Interviewer: The target is a DUF433 domain-containing protein from unclassified Cyanobacteriota: MQPFTRITCDSEFMAGKPCIRHLPITVETIISMMASHYSTAEIRQTYPELEEADFKEVIAYAKWRIQETNPIDIGNKKVEKICESAT

The starting nanobody, numbered sequentially like the target, is: QVQLVESGGGLVQAGGSLRLSCAASESISSFDMMGWFRQAPGPEREFVATIEISSGATYYRNSVKGRFTISRDNAKNTVYLQMNNMKPEDTAVYYCAAIRRDSGFPFLLRIYWGQGTQVTVSS

Backbone model:
Amino acid sequence: MQPFTRITCDSEFMAGKPCIRHLPITVETIISMMASHYSTAEIRQTYPELEEADFKEVIAYAKWRIQETNPIDIGNKKVEKICESAT
Amino acid sequence: QVQLVESGGGLVQAGGSLRLSCAASESISSFDMMGWFRQAPGPEREFVATIEISSGATYYRNSVKGRFTISRDNAKNTVYLQMNNMKPEDTAVYYCAAIRRDSGFPFLLRIYWGQGTQVTVSS
Repeated sequence: MQPFTRITCDSEFMAGKPCIRHLPITVETIISMMASHYSTAEIRQTYPELEEADFKEVIAYAKWRIQETNPIDIGNKKVEKICESAT
Repeated sequence: QVQLVESGGGLVQAGGSLRLSCAASESISSFDMMGWFRQAPGPEREFVATIEISSGATYYRNSVKGRFTISRDNAKNTVYLQMNNMKPEDTAVYYCAAIRRDSGFPFLLRIYWGQGTQVTVSS
């Protein structure tokens, strides 16, 4: 089941890319801005719609995606994938 | 500065139709995408329909497919939302959005919002 309440994946929206709460703001964009040394305050100047909890979930989502290398090795049936990777 | 002006909102009876317009202050060909979002009483604004300006490709949330049609008129710098067979659940403030990739930071999408137009569907 979906562990993230603020990350939206919809094949009909933004080419299925993970977005923040159905806004046209992608997880990829936020991560790229962080990697370019933008603070959360600076990112919120660009996207005033963003909330502090959104940044926490973006980081957790990115970490979760990096760790998802073998979805079956946990034992029982795996949790349903919440988003497909954007290409 | 990009400005978007919505019009066409109002009161309609269930089963009726409305057409929303969004006039842009500059050529819409300068945008990658335009679309409509809506916000009912509650915390979340939700996607309704988008159009890729260069290709003309259109996308809809599942609950409005077959009832709503997004279109554009490049000569008038305007995007439209034709809403047919309206339901009380469609009651919301409808916002026009225009989206353009930043030239200096290509993963960054600049989002321009209109001020919104109220749509109310009575039963």

Designer: Every structure and binding effect here is inferred by computation, not observed.

Interviewer: The first variant gives the binder glutamine in place of Phe105, arginine in place of Leu108 and tyrosine in place of Leu109. Is it a stronger binder or a weaker one?

Designer: Far weaker, by prediction, so the starting design stays the incumbent. In its CDR3 loop, Phe105 and Leu108 cover target Met33 and nearby residues, while Leu109 makes a backbone hydrogen bond to target Tyr47. The variant has no reliable pose, but losing that hydrophobic cover is a plausible cause.

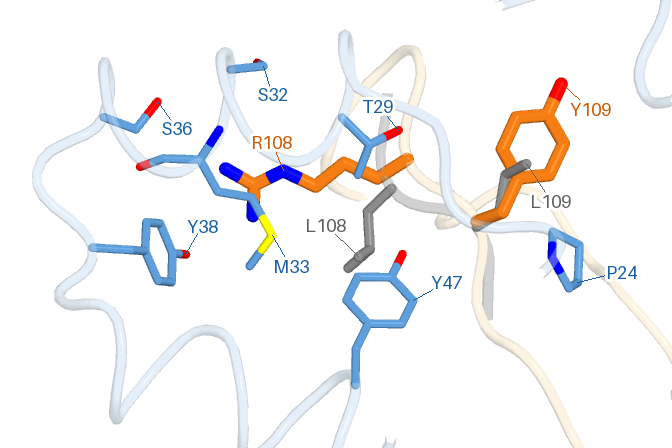
Arginine in place of Leu108 and tyrosine in place of Leu109 near target Met33 and Tyr47, with old side chains gray, new ones orange and target residues blue. Dashes in these pictures mark polar contacts in a single prediction; some don't hold up in repeat predictions, and the text doesn't count them.

Interviewer: Would you expect leucine in place of Phe31, phenylalanine in place of Tyr59 and leucine in place of Ile99 to loosen the hold?

Designer: No, the predicted hold tightens, and this becomes the incumbent. In CDR3, Leu99 keeps the contact with target Pro24 and adds target Met14, both good nonpolar partners. Position 59 in CDR2 still meets target Glu12, and position 31 in CDR1 has no lasting contact either way. This variant alone cannot apportion the credit.

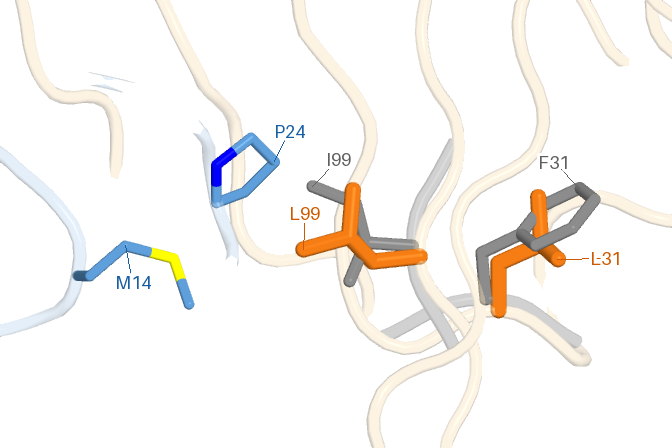
Leucine in place of both Ile99 and Phe31, with target Met14 and Pro24.

Interviewer: Is isoleucine in place of Leu108 favorable for binding?

Designer: Yes, it is predicted to be favorable, and it carries forward. The side chain moves from target Thr46 and Tyr47 to target Met33, while binder Phe59 slips away from target Glu12. Branching nearer the backbone may seat it better against the flexible, nonpolar methionine.

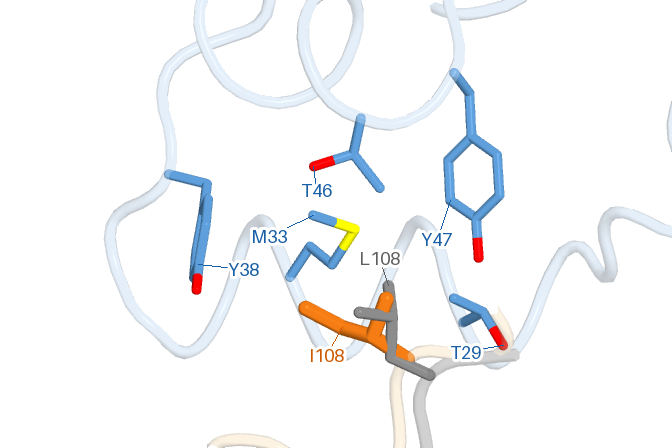
Isoleucine in place of Leu108, with target Met33, Thr46 and Tyr47.

Interviewer: Would lysine in place of Leu99 be a step backward?

Designer: Yes, modelled binding worsens sharply. Lysine still touches target Pro24 and hydrogen-bonds to its backbone, but loses target Met14. Binder Phe107 also lets go of target Thr29, Ser32 and Met33. The new bond probably cannot repay the cost of putting a charge in nonpolar surroundings.

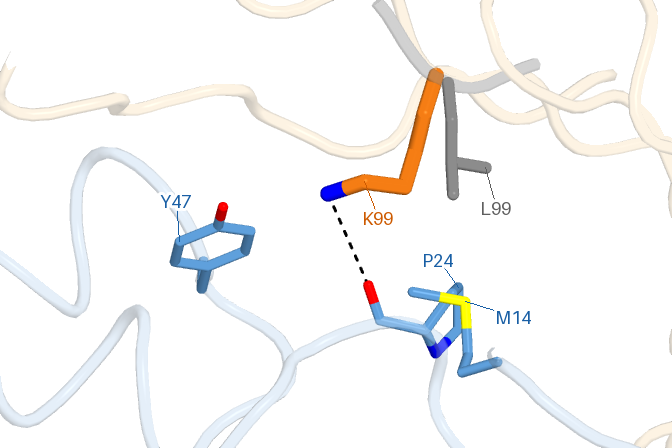
Lysine in place of Leu99, with target Met14, Pro24 and Tyr47.

Interviewer: Should I prioritize isoleucine in place of Leu99?

Designer: No, predicted binding falls. This reversion keeps target Pro24 but gives up Met14. It isolates one of the earlier three mutations, and suggests that leucine's shape helps it span both target residues.

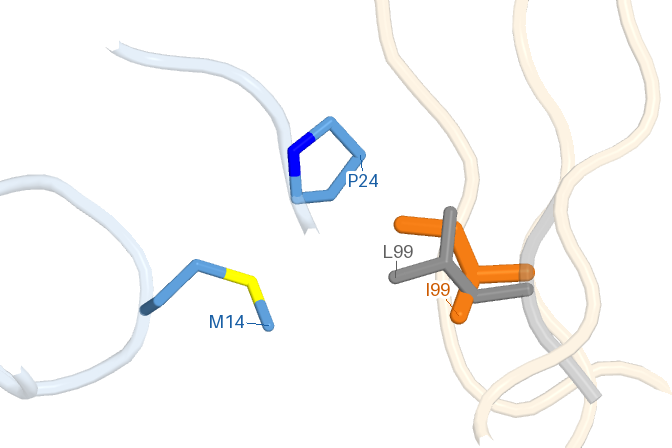
Isoleucine in place of Leu99, with target Met14 and Pro24.

Interviewer: Take tyrosine in place of Ile108, phenylalanine in place of Leu109 and methionine in place of Ile111. Stronger than the incumbent, or weaker?

Designer: Much weaker in the prediction, with no dependable placement on the target. The incumbent's Ile108 rests on target Met33, and its Ile111 nestles among target Pro24, Ile25 and Tyr47. Bulkier or longer side chains may spoil that fit.

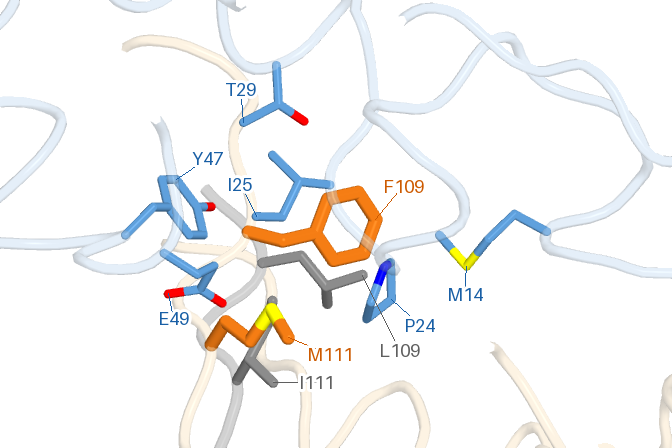
Methionine in place of Ile111 and phenylalanine in place of Leu109, with target Pro24, Ile25 and Tyr47.

Interviewer: Would arginine in place of Leu99, isoleucine in place of Leu109 and tyrosine in place of Arg110 loosen the grip?

Designer: Yes, the computed grip loosens greatly, and the new contacts are uncertain. Arg110 only grazes target Thr46 and Tyr47, whereas Leu99 lies against target Met14 and Pro24. A charge at 99 is a reasonable suspect, as with lysine, though it is not isolated here.

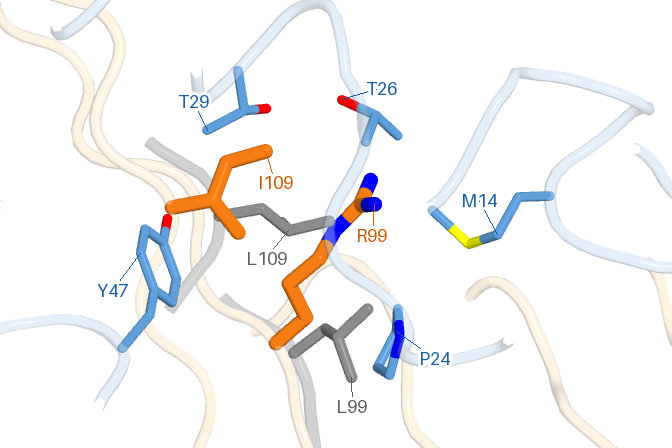
Arginine in place of Leu99 and isoleucine in place of Leu109, with target Met14, Pro24 and Tyr47.

Interviewer: Are valine in place of Leu99, asparagine in place of Phe107 and leucine in place of Ile111 favorable together?

Designer: No, they are predicted to be unfavorable. Positions 99 and 111 keep their partners, but 107 trades target Thr29, Ser32 and Met33 for Glu28. The binder shifts, rearranging contacts around target Glu12 and bringing its own Glu44 near target Glu51. Both the lost ring and charge repulsion could contribute.

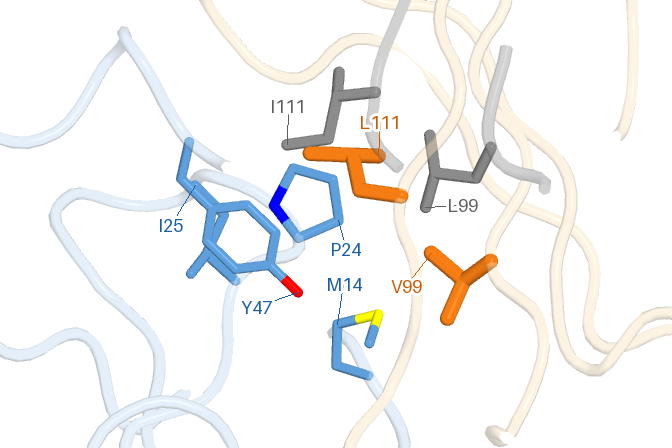
Leucine in place of Ile111 and valine in place of Leu99, with target Met14, Pro24, Ile25 and Tyr47.

Interviewer: Would alanine in place of Leu109 set the binder back?

Designer: Yes, a long way, by prediction. The backbone hydrogen bond to target Tyr47 survives, and binder Trp113 even gains target Leu23, so the contacts don't explain it. Perhaps a longer side chain helps support the loop.

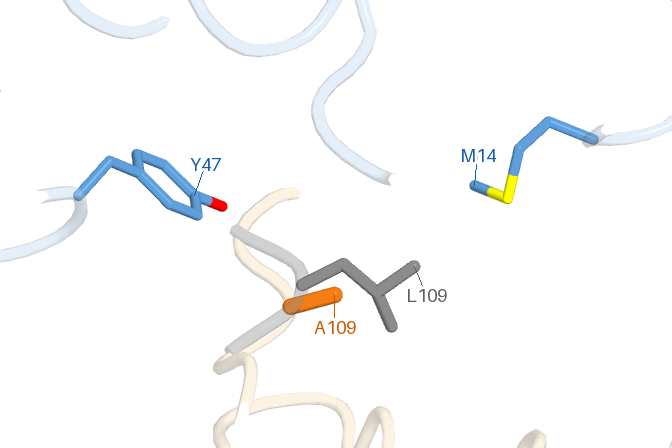
Alanine in place of Leu109, with target Met14 and Tyr47.

Interviewer: Does a variant with tryptophan in place of Phe59, leucine in place of Phe105 and tryptophan in place of Phe107 deserve priority?

Designer: No, expected binding drops steeply. Trp59 and Leu105 firm up faint contacts with target Glu12 and Tyr38, respectively. Trp107 stays on target Ser32 and Met33 but loses the backbone hydrogen bond to Thr29. These modest changes don't readily account for so large a drop.

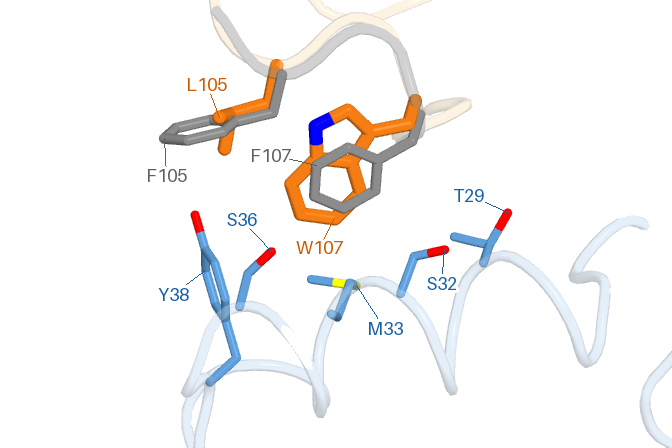
Tryptophan in place of Phe107 and leucine in place of Phe105, with target Ser32, Met33 and Tyr38.

Interviewer: With valine in place of Leu109, tyrosine in place of Arg110 and valine in place of Ile111, is the binder stronger or weaker?

Designer: It is modelled as far weaker. Val109 keeps the backbone bond and Tyr110 settles against target Thr46, but Val111 retains only target Pro24, losing Ile25 and Tyr47. Valine may underfill that site. Binder Arg101 also approaches the like-charged target Lys17.

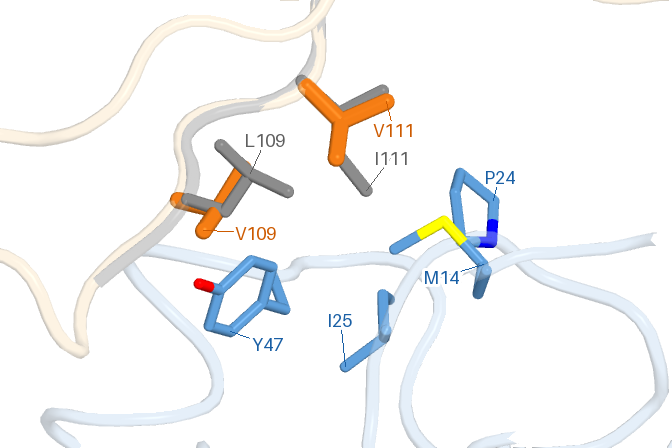
Valine in place of both Ile111 and Leu109, with target Pro24, Ile25 and Tyr47.

Interviewer: Do you expect asparagine in place of Thr50, tryptophan in place of Phe59 and methionine in place of Arg110 to loosen the hold?

Designer: Yes, it is predicted to loosen severely. The original residues only brush the target: Thr50 at Phe13, Phe59 at Glu12, and Arg110 at Thr46 and Tyr47. Without a trustworthy pose for the variant, the cause remains unclear.

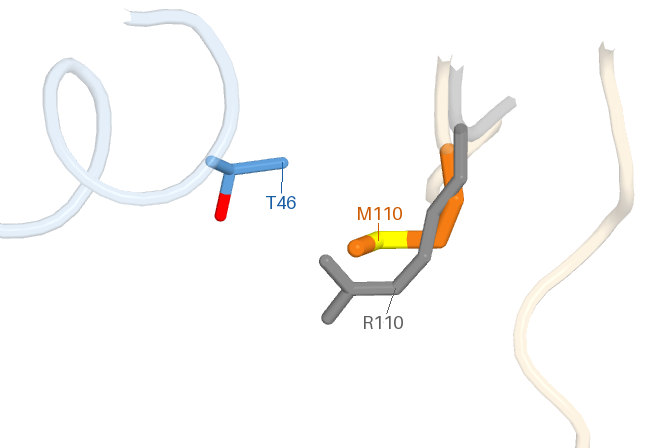
Methionine in place of Arg110, with target Thr46.

Interviewer: Could you say whether phenylalanine in place of Leu99, threonine in place of Ile108 and phenylalanine in place of Leu109 favor binding?

Designer: They are computed to be highly unfavorable, and no clear binding arrangement emerges. A ring at 99 might crowd target Met14 and Pro24, while threonine offers target Met33 less nonpolar surface. Neither effect is isolated.

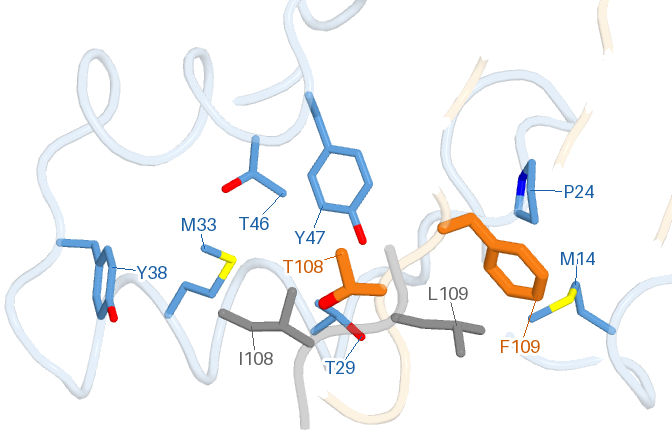
Threonine in place of Ile108 and phenylalanine in place of Leu109, with target Met33 and Tyr47.

Interviewer: Would histidine in place of Leu99, leucine in place of Phe107 and phenylalanine in place of Ile111 be a step backward?

Designer: Yes, a large one in predicted binding, with the pose unresolved. Rigid rings replace two aliphatic side chains around target Pro24, and the ring against target Ser32 and Met33 disappears. Either change in shape could disrupt the packing.

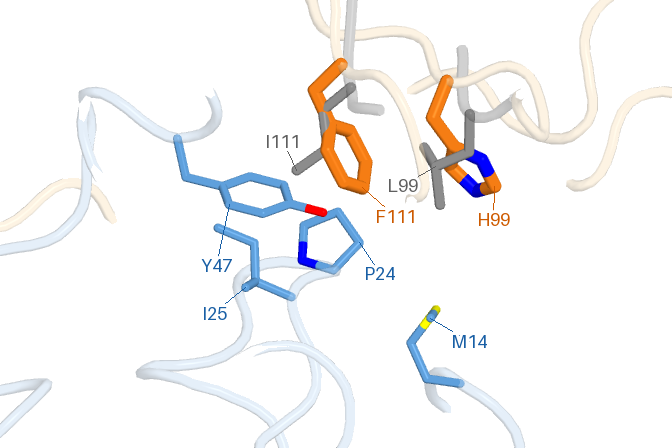
Phenylalanine in place of Ile111 and histidine in place of Leu99, with target Met14, Pro24 and Tyr47.

Interviewer: Should methionine in place of Phe59 be a priority?

Designer: No, computed binding declines. Methionine sits more fully against target Glu12, but the binder's framework Lys65 stops packing against that glutamate. It may be displacing a partner better suited to a negative charge.

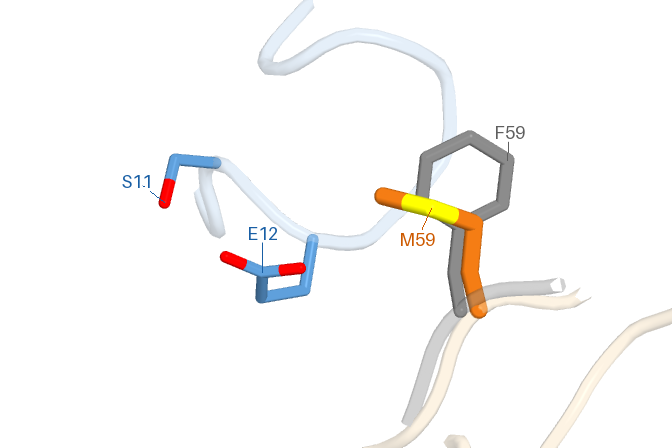
Methionine in place of Phe59, with target Ser11 and Glu12.

Interviewer: Consider tryptophan in place of Phe107, leucine in place of Ile108 and tyrosine in place of Leu109. Stronger or weaker?

Designer: Much weaker, the prediction says. All three positions keep their contacts, and Leu108 adds target Tyr47, so the contacts offer no explanation. The variant does undo the earlier helpful mutation at 108, which may be part of the cost.

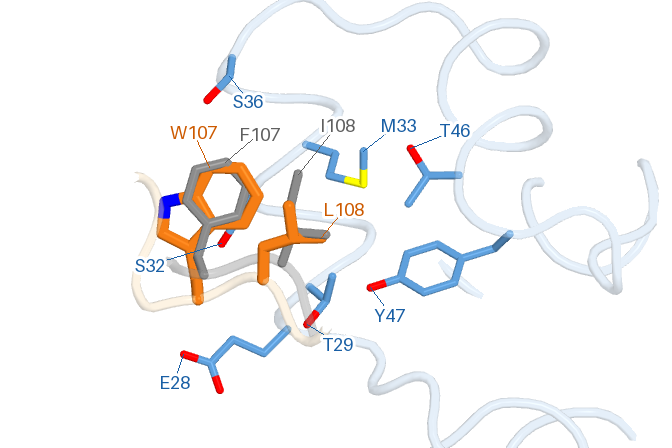
Tryptophan in place of Phe107 and leucine in place of Ile108, with target Ser32, Met33 and Tyr47.

Interviewer: Would methionine in place of Ile111, on its own, loosen the hold?

Designer: Yes, the modelled hold loosens drastically, leaving no convincing pose. Methionine is also hydrophobic, so the site formed by target Pro24, Ile25 and Tyr47 seems to select for shape, preferring compact, branched isoleucine to a flexible chain.

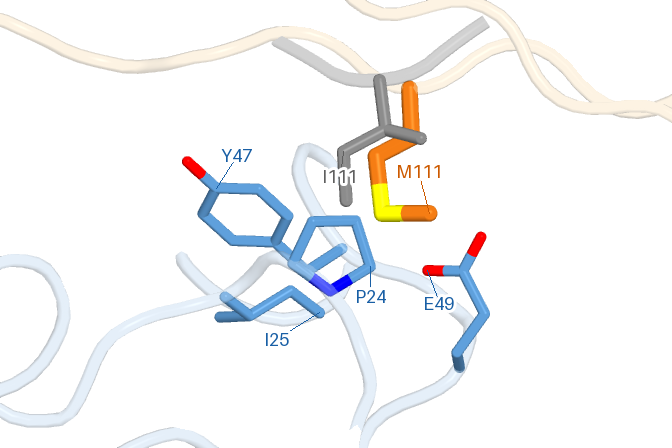
Methionine in place of Ile111, with target Pro24, Ile25 and Tyr47.

Interviewer: Are arginine in place of Ser103, methionine in place of Phe105 and arginine in place of Leu109 favorable?

Designer: Yes, together they are predicted to be favorable, and all three are kept. Met105 lies against target Tyr38, which phenylalanine only skims. Arg109 preserves the backbone bond to target Tyr47, and Arg103 finds no stable partner. Binder Phe107 loses its backbone bond to target Thr29, so that bond appears dispensable. Better packing at 105 may help, as may positive charge near a site with several acidic residues, but the contributions cannot be separated.

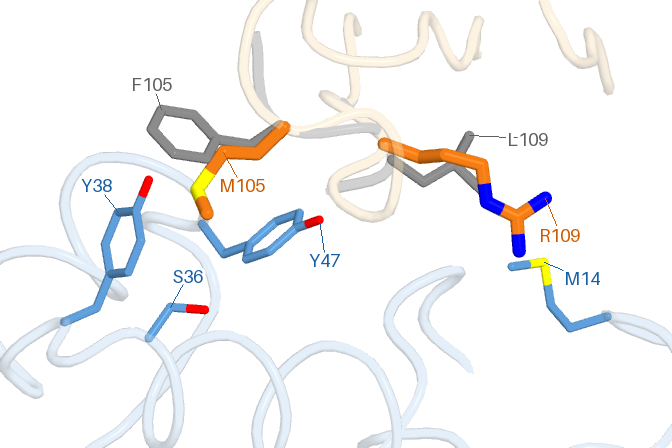
Arginine in place of Leu109 and methionine in place of Phe105, with target Tyr38 and Tyr47.

Interviewer: Which design is best overall?

Designer: That latest variant, which is predicted to bind far better than the start and has a confidently modelled interface. It carries Leu31, Phe59, Leu99, Arg103, Met105, Ile108 and Arg109: QVQLVESGGGLVQAGGSLRLSCAASESISSLDMMGWFRQAPGPEREFVATIEISSGATFYRNSVKGRFTISRDNAKNTVYLQMNNMKPEDTAVYYCAALRRDRGMPFIRRIYWGQGTQVTVSS

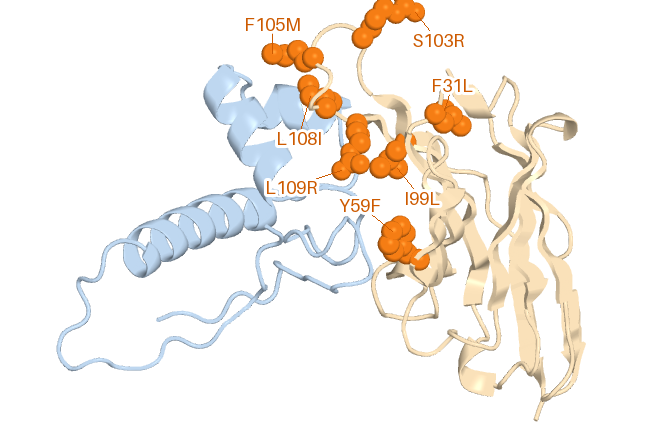
The final complex, with the target pale blue, the binder pale orange and side chains that differ from the start as orange spheres.

Interviewer: What does this target want from a binder?

Designer: The predictions favor closely fitted hydrophobic side chains in CDR3. Single mutations support Leu99 across target Met14 and Pro24, Ile108 on target Met33, and Ile111 among target Pro24, Ile25 and Tyr47. Phe107 on target Ser32 and Met33, and Met105 on target Tyr38, have support only from combined mutations. Position 109 bonds through its backbone, yet its side chain matters: leucine and arginine appear in favored designs, while alanine fares poorly.

The framework also carries the modelled interface. Binder Phe37 and Phe47 meet target Phe13, and binder Trp113 touches target Pro24 and hydrogen-bonds to Glu49. Salt bridges join binder Lys65 to target Glu12 and binder Glu44 to target Arg21. From CDR1, the binder's own Met33 meets target Met14.

The predictions favor keeping those contacts while avoiding positive charge at 99 and methionine at 59 or 111. Every variant with an aromatic residue at 109, or without Arg110, also has much weaker predicted binding, though always alongside other mutations.